# Designing a Minibinder against HPr

A single histidine carries the phosphoryl group that HPr, the phosphocarrier protein of Bacillota, relays during sugar uptake. This protein was the target for a helical minibinder of 92 residues.

Target sequence: MVRATVKVKNKVGLHARPAALFVQEAMKYPCKITVESDGKRADAKSILQVLALGVKCGQEISIITEGENENTALQKLVSLVENGLEGA

Starting binder: SLEEAQNIPLAGETPEEFRLRRQLNRPNRQLARQIAREMRRAERLGLSDEETDRRVDRVIKRFQARNPEVETIMRILAAGEPAMRARAAANQ

Co-folded model of the target and the binder:
């Protein structure tokens, strides 16, 4: 199990197109992927749960991966968020 | 498969949390398909990221309005560990 914390920079937050891109990427990996923000948890492979986090521009999220390809999944998701999940 | 991946409990997830999350499997697939369709349409039309954001946001808002029971479950799960612990304690 590995984890990292990254700031969401998108103007709309982790919502709409940015949220969809994040979830679509998470679904490519076989491992368990959890997103935490402000005491809330979401399955990163569920668009509904990710949207419910209500992550705004400037807020941090923690990404936790556990299982097969956990390091690769974490590195890719962190990079995707750091590179702006373009749409803001 | 996508459905199989979503049936795995999160680390530290209670049985109640897992049960609620499973109720979201079908609504999640429905919304994911609607969003993907809208994103593909936006790409074909050459829309900007900003225009695509607006269209996807409308899809999400319409889905939420049509599915109030899903919104309730999402609010419970999004409240986080403290709220879930309070609910579990109240059910004891």
């Amino acid at each position: 199990m590995v984890r990292a914390t990254v700031k969401v920079k998108n103007k709309v937050g982790l919502h709409a197109r940015p949220a969809a891109l994040f979830v679509q990427e998470a679904m490519k990996y076989p491992c368990k992927i959890t997103v935490e923000s402000d005491g809330k948890r979401a399955d990163a492979k569920s668009i509904l749960q990710v949207l419910a986090l209500g992550v705004k521009c400037g807020q941090e999220i923690s990404i936790i991966t556990e299982g097969e390809n956990e390091n690769t999944a974490l590195q890719k998701l962190v990079s995707l968020v750091e590179n702006g999940l373009e749409g803001a | 498969s996508l459905e199989e991946a979503q049936n795995i409990p999160l680390a530290g997830e209670t049985p109640e949390e897992f049960r609620l999350r499973r109720q979201l499997n079908r609504p999640n697939r429905q919304l994911a398909r609607q969003i993907a369709r809208e994103m593909r349409r936006a790409e074909r039309l050459g829309l900007s990221d900003e225009e695509t954001d607006r269209r996807v946001d409308r899809v999400i808002k319409r889905f939420q309005a049509r599915n109030p029971e899903v919104e309730t479950i999402m609010r419970i799960l999004a409240a986080g560990e403290p709220a879930m612990r309070a609910r579990a304690a109240a059910n004891q």

All structures and binding outcomes described here came from computational prediction, and none was measured. Each variant was made from the parent, the best design up to that point, and compared with it. Replacements always refer to the binder.

## G12Y, L31Y, V56D and A79Q

Swapped into the parent, these replacements severely impaired predicted binding. No reliable pose emerged to explain the loss. In the parent, L31 lay against the target's I47 and L48, and V56 against its A16, so a larger ring or a new charge may have fitted poorly. G12 and A79 had been peripheral.

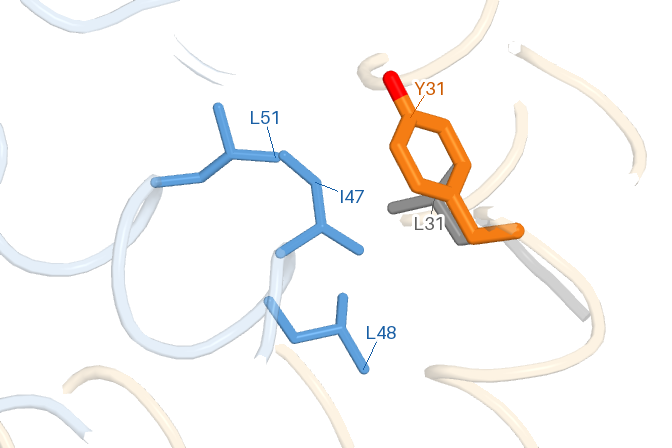
L31Y overlaid on the parent's pose near target I47, L48 and L51, with the old side chain gray, the new one orange and target residues blue. Here and below, any dashes link polar atoms that lie close in one sampled model; the text follows the consensus of the predictions, so the two can differ.

## L77W and E81R

This variant was predicted to be about as good a binder as the parent. Both original side chains only grazed the target's R41. W77 formed hydrogen bonds to that residue's backbone and to target Q49, while R81 found no lasting partner. The added contacts brought no net benefit, and the parent was retained.

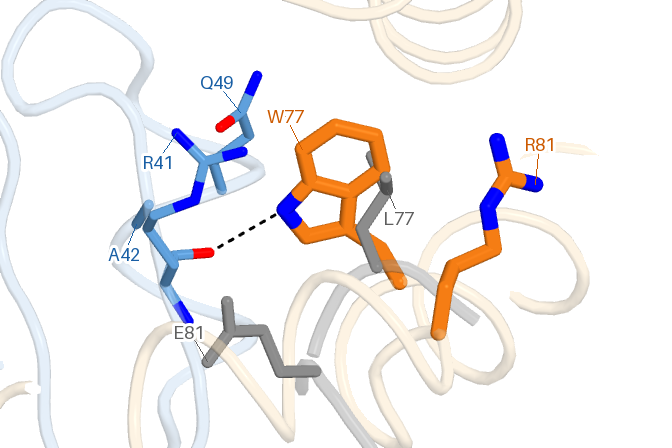
L77W and E81R beside target R41, A42 and Q49.

## P27T and N28Y

Predicted binding after these replacements was far worse than the parent's, and no dependable pose was found. P27 had been marginal, but N28 had hydrogen-bonded to the target's S46 and to the backbone of I47 and L48. Such a close approach may have left too little room for tyrosine.

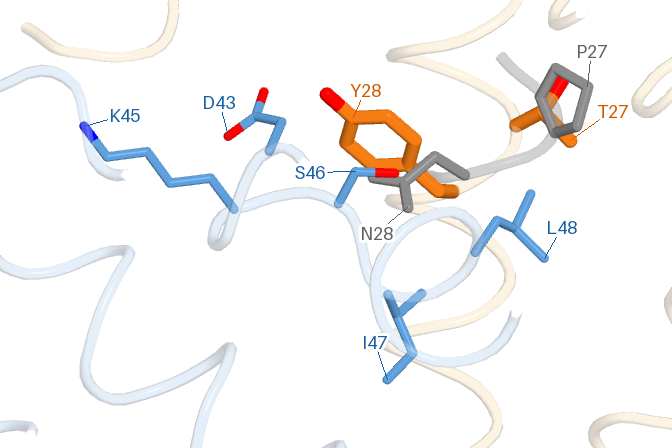
N28Y and P27T near target S46, I47 and L48.

## A11L and E13K

In the modelled complex, this variant bound about as favorably as the parent. The pose shifted, position 11 lost its backbone hydrogen bond to target R41, and K13 approached the like-charged target K32. The binder's loop appeared tolerant, but neither replacement was kept.

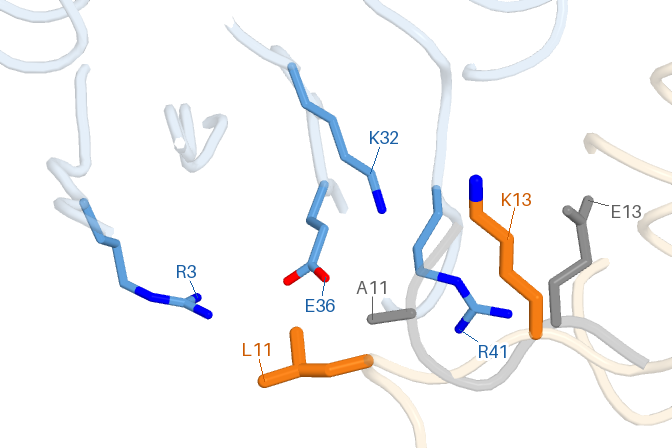
A11L and E13K near target K32 and R41, with the parent overlaid on the new pose.

## T52S, D57A, I60V and G80I

With these replacements in place, predicted binding fell steeply. S52 retained little of threonine's packing on target R17, and A57 could not hydrogen-bond to target H15. V60 still reached target L51, whereas position 80 remained out of contact. The pose also moved, costing the binder's D53 its bond to the R17 backbone. Shortening three side chains on the third helix probably loosened its fit.

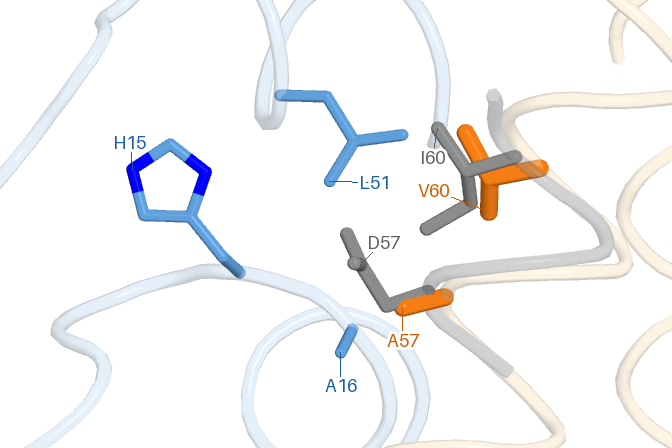
I60V and D57A beside target H15, A16 and L51.

## D49T and D57Q

When these replacements were made, predicted binding went down sharply. T49 gave up the salt bridge to target R17, and Q57 lost the hydrogen bond to target H15. This was the second large loss involving D57, which suggested that its bond mattered, although it had never been replaced alone.

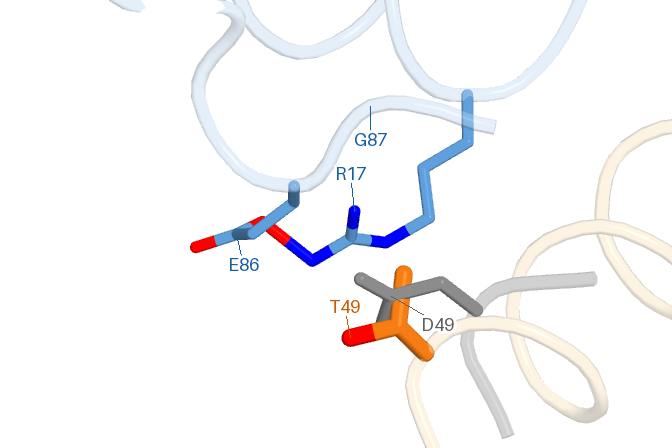
D49T beside target R17, E86 and G87.

## L2E and A32L

Introduced into the parent, this pair boosted predicted binding. A32 had scarcely reached the target's I47, whereas leucine covered V23, M27 and I47, a nonpolar patch well suited to its larger side chain. Position 2 moved from target M27 to target K45. Added hydrophobic burial was a plausible explanation, though the two effects were not separated. This variant became the parent.

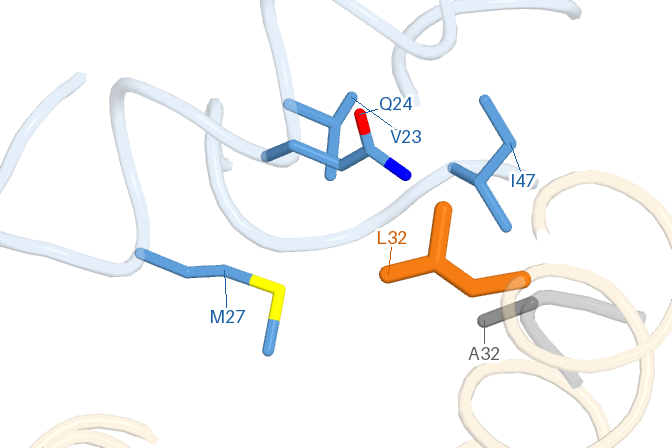
A32L beside target V23, Q24, M27 and I47.

## P27I, D53A, V56A and I60M

This variant was a worse predicted binder than its parent. I27 gained packing on target L48, and M60 spread across target H15, A16 and L51. However, A53 and A56 rested on target R17 in place of their former contacts around V12 and A16, and the hydrogen bond to the R17 backbone disappeared. The binder's L31 and L32 also lost packing. The new contacts apparently did not compensate.

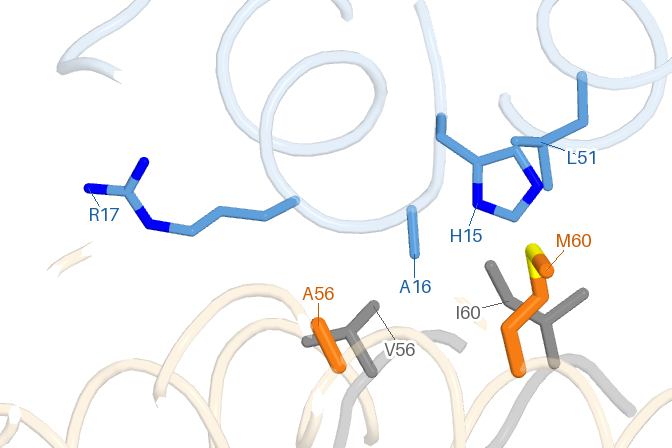
I60M and V56A beside target H15, A16, R17 and L51.

## L31I and V70A

Computed binding after these replacements was much poorer than the parent's. I31 kept its contact with target L48 but lost I47, and A70 was almost too short to reach L48. Elsewhere, the binder's L32 parted from target V23. Both replacements thinned the packing around the same hydrophobic pair, a likely cause of the decline.

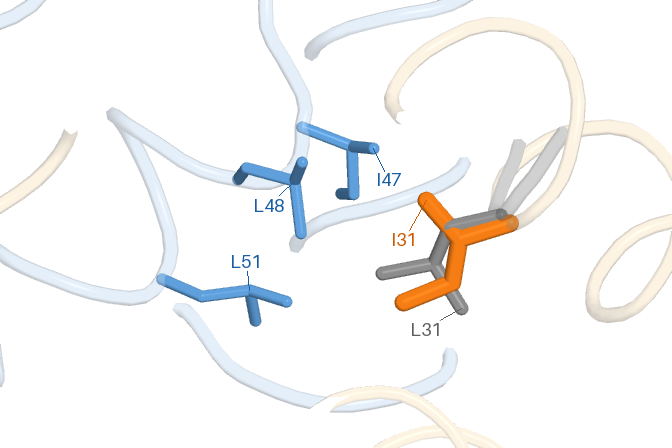
L31I beside target I47, L48 and L51.

## P27F and D49N

In the predicted complex, this variant bound more favorably than the parent. F27, like proline, only brushed target L48. D49 had formed a salt bridge with target R17 while lying close to the negative E86. Neutral N49 packed on R17 and hydrogen-bonded to E86, so relief of repulsion may have outweighed the lost bridge. Both replacements were carried forward.

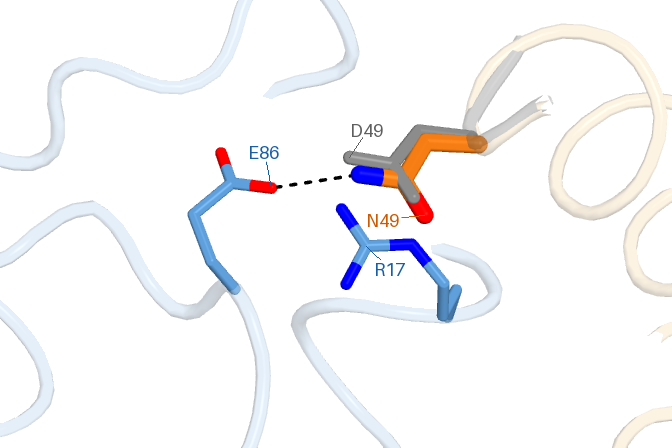
D49N beside target R17 and E86.

## E2D, L31Y, N49D and I60A

With this set in place, modelled binding fell a long way. D2 preserved the salt bridge to target K45, while D49 restored both the attraction to target R17 and the repulsion from E86. Y31 contacted target I47, L48 and L51, but A60 lost L51, and the binder's L32 and D53 shed packing. Both tyrosine variants at position 31 had now fared badly, each alongside other suspect changes.

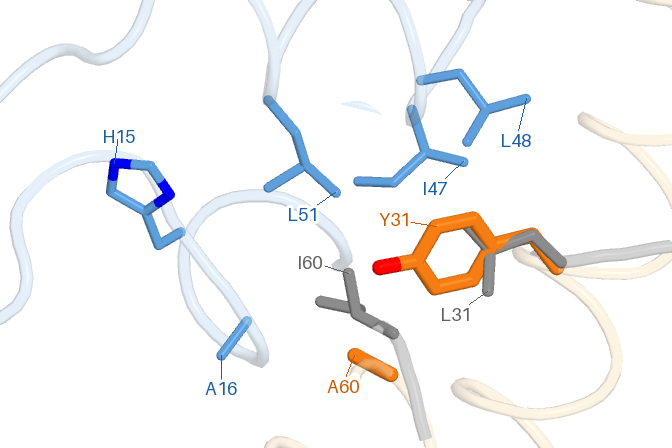
L31Y and I60A near target H15, A16, I47, L48 and L51.

## L10R, N28D, D53N and M74L

When these replacements were introduced, predicted binding went up. Position 10, unengaged in the parent, gained a salt bridge to target D43. D28 kept the hydrogen bonds to target S46 and the I47 and L48 backbone, and added packing on I47. A carboxylate suits the exposed backbone amides at the start of a helix. N53 preserved the aspartate's contacts, and L74 held target L48 and Q49 while releasing A52. No single replacement could be credited, and all four passed into the new parent.

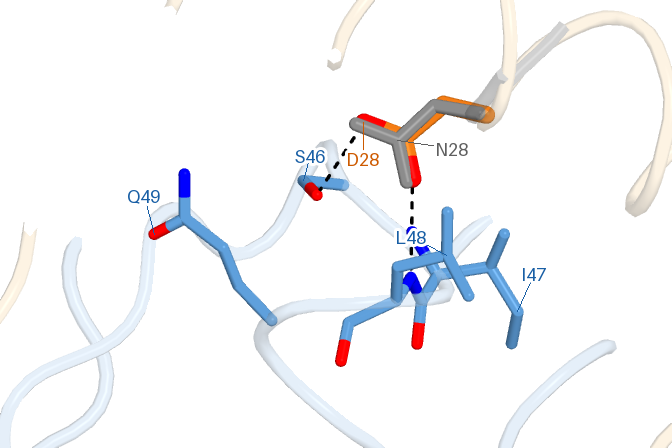
N28D beside target S46, I47, L48 and Q49.

## E2L and R75E

Swapped into the parent, this pair did not appreciably alter predicted binding. L2 traded the salt bridge with target K45 for packing on M27, and position 75 stayed clear of the target. Either chemistry therefore seemed acceptable at position 2. The parent was retained.

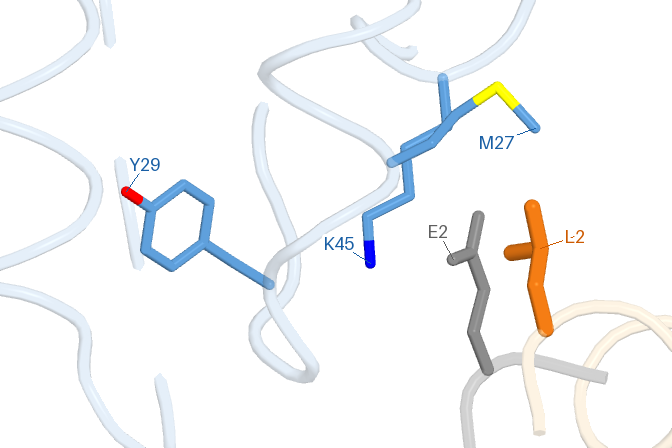
E2L near target M27, Y29 and K45.

## L31V, A36L, N49V and V56N

This variant was expected to bind about as well as the parent, which it did not displace. V31 lost target I47 but held L48, and L36 gained packing on target Q24. V49 exchanged a hydrogen bond to the target's E86 backbone for packing on R17, while N56 still covered target A16. Position 49 thus appeared not to need that bond, and losing the I47 contact at position 31 was not always costly.

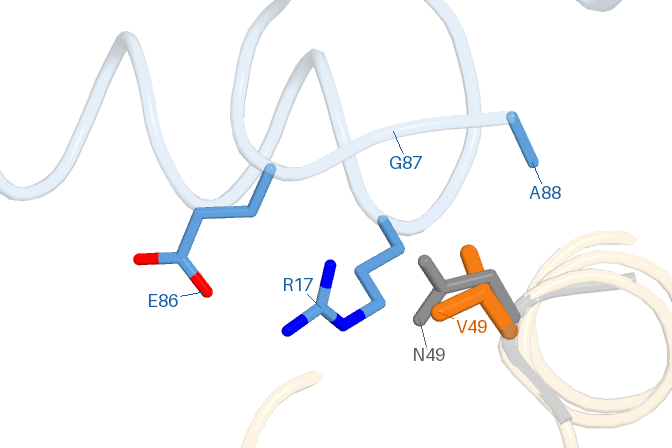
N49V beside target R17, E86, G87 and A88.

## L24N, L32Q, I35T and F63E

Predicted binding after these replacements was worse than the parent's. N24 lost most of leucine's packing on target L48 and Q49. Q32 hydrogen-bonded to the target's K45 backbone but abandoned M27. T35 settled against target I47, E63 made no stable contact, and the binder's R10 lost its salt bridge. Polar groups were probably poor substitutes along this largely hydrophobic surface.

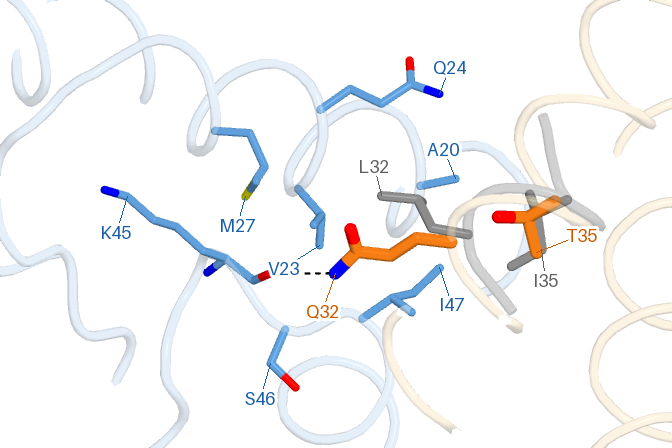
L32Q and I35T near target V23, M27, K45 and I47.

## F27L, D28P, L31F and V56P

In the model, this variant bound far less favorably than the parent and had no trustworthy pose. F27 had been peripheral, but the other positions had engaged the target's A16 and S46 to L48. Proline lacks a backbone amide hydrogen and may have distorted both binder helices, while F31 again placed a ring in a leucine's space.

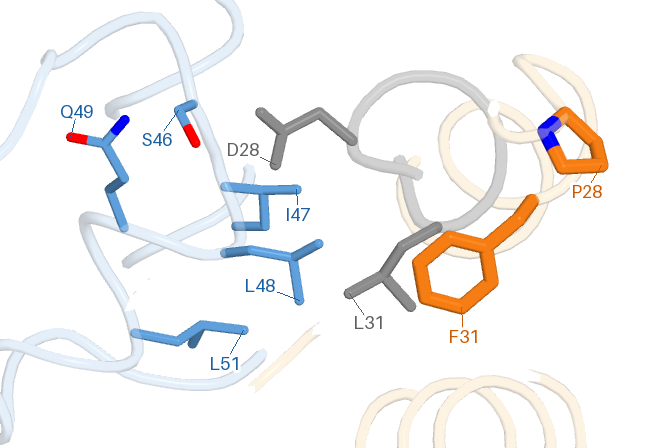
D28P and L31F overlaid on the parent's pose near target S46, I47, L48 and L51.

## E2L, E43A, N53D and M84I

With these replacements in place, predicted binding stayed level. L2 returned to target M27, and positions 43 and 84 remained away from the target. D53 kept the bond to the target's R17 backbone and added a salt bridge to its side chain, while the binder's R10 and E81 lost their bridges. These exchanges may have cancelled, and the parent was kept.

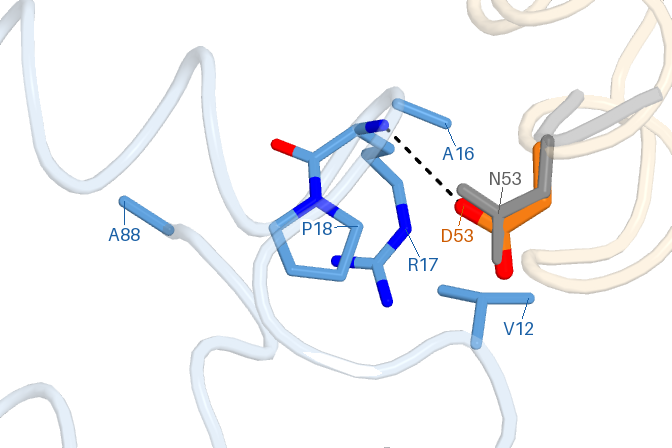
N53D beside target V12, A16 and R17.

## D28A and E81M

When this pair was replaced, predicted binding stayed about the same. A28 still packed on target S46 and L48 but lost all the aspartate's hydrogen bonds, and M81 lost the salt bridge to target R41. New contacts from the binder's E2 to target P30, C31 and K32 may have compensated. Size at position 28 seemed more restrictive than hydrogen bonding. Neither replacement was adopted.

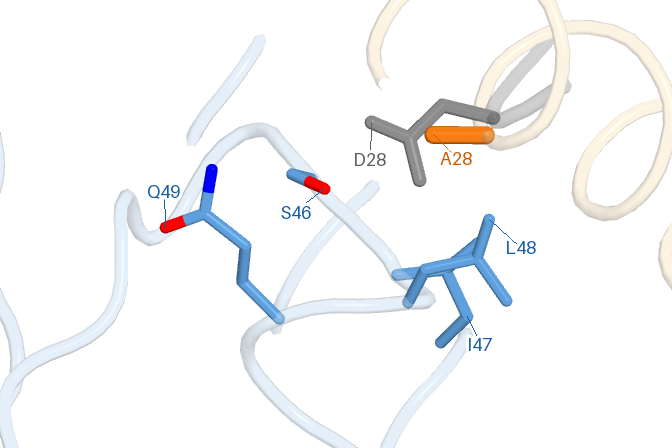
D28A beside target S46, I47, L48 and Q49.

## What the target wants from a binder

The best design was the variant that introduced L10R, N28D, D53N and M74L, having inherited L2E, A32L, P27F and D49N. It had a confidently modelled interface and far better predicted binding than the starting binder.

Final binder: SEEEAQNIPRAGETPEEFRLRRQLNRFDRQLLRQIAREMRRAERLGLSNEETNRRVDRVIKRFQARNPEVETILRILAAGEPAMRARAAANQ

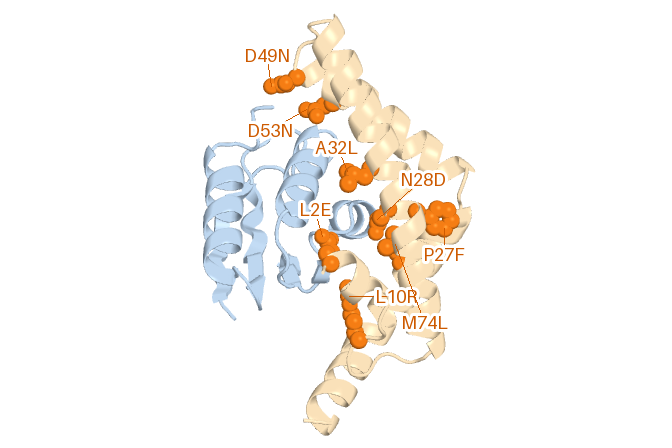
The whole final complex, with the target pale blue, the binder pale orange and side chains differing from the start as orange spheres.

The predictions favored aliphatic side chains around the target's I47, L48 and L51, supplied by binder L24, L31, I60, V70 and L74, with L32 extending the cover to target M27. At position 28, facing target S46, they favored a compact residue: aspartate, asparagine and alanine were all accommodated.

Along the target's H15 to R17, the preferred designs kept binder T52, V56 and D57, with asparagine or aspartate at position 53. A neutral asparagine or valine suited position 49, near the opposite charges of target R17 and E86. Outer salt bridges from binder positions 2, 10 and 81 appeared exchangeable.

The predictions disfavored variants with aromatic rings at binder position 28 or 31, new prolines in the contacting helices, loss of D57, or several shortened or polar side chains in the hydrophobic contact. Because every variant combined replacements, these preferences remained inferences about individual positions.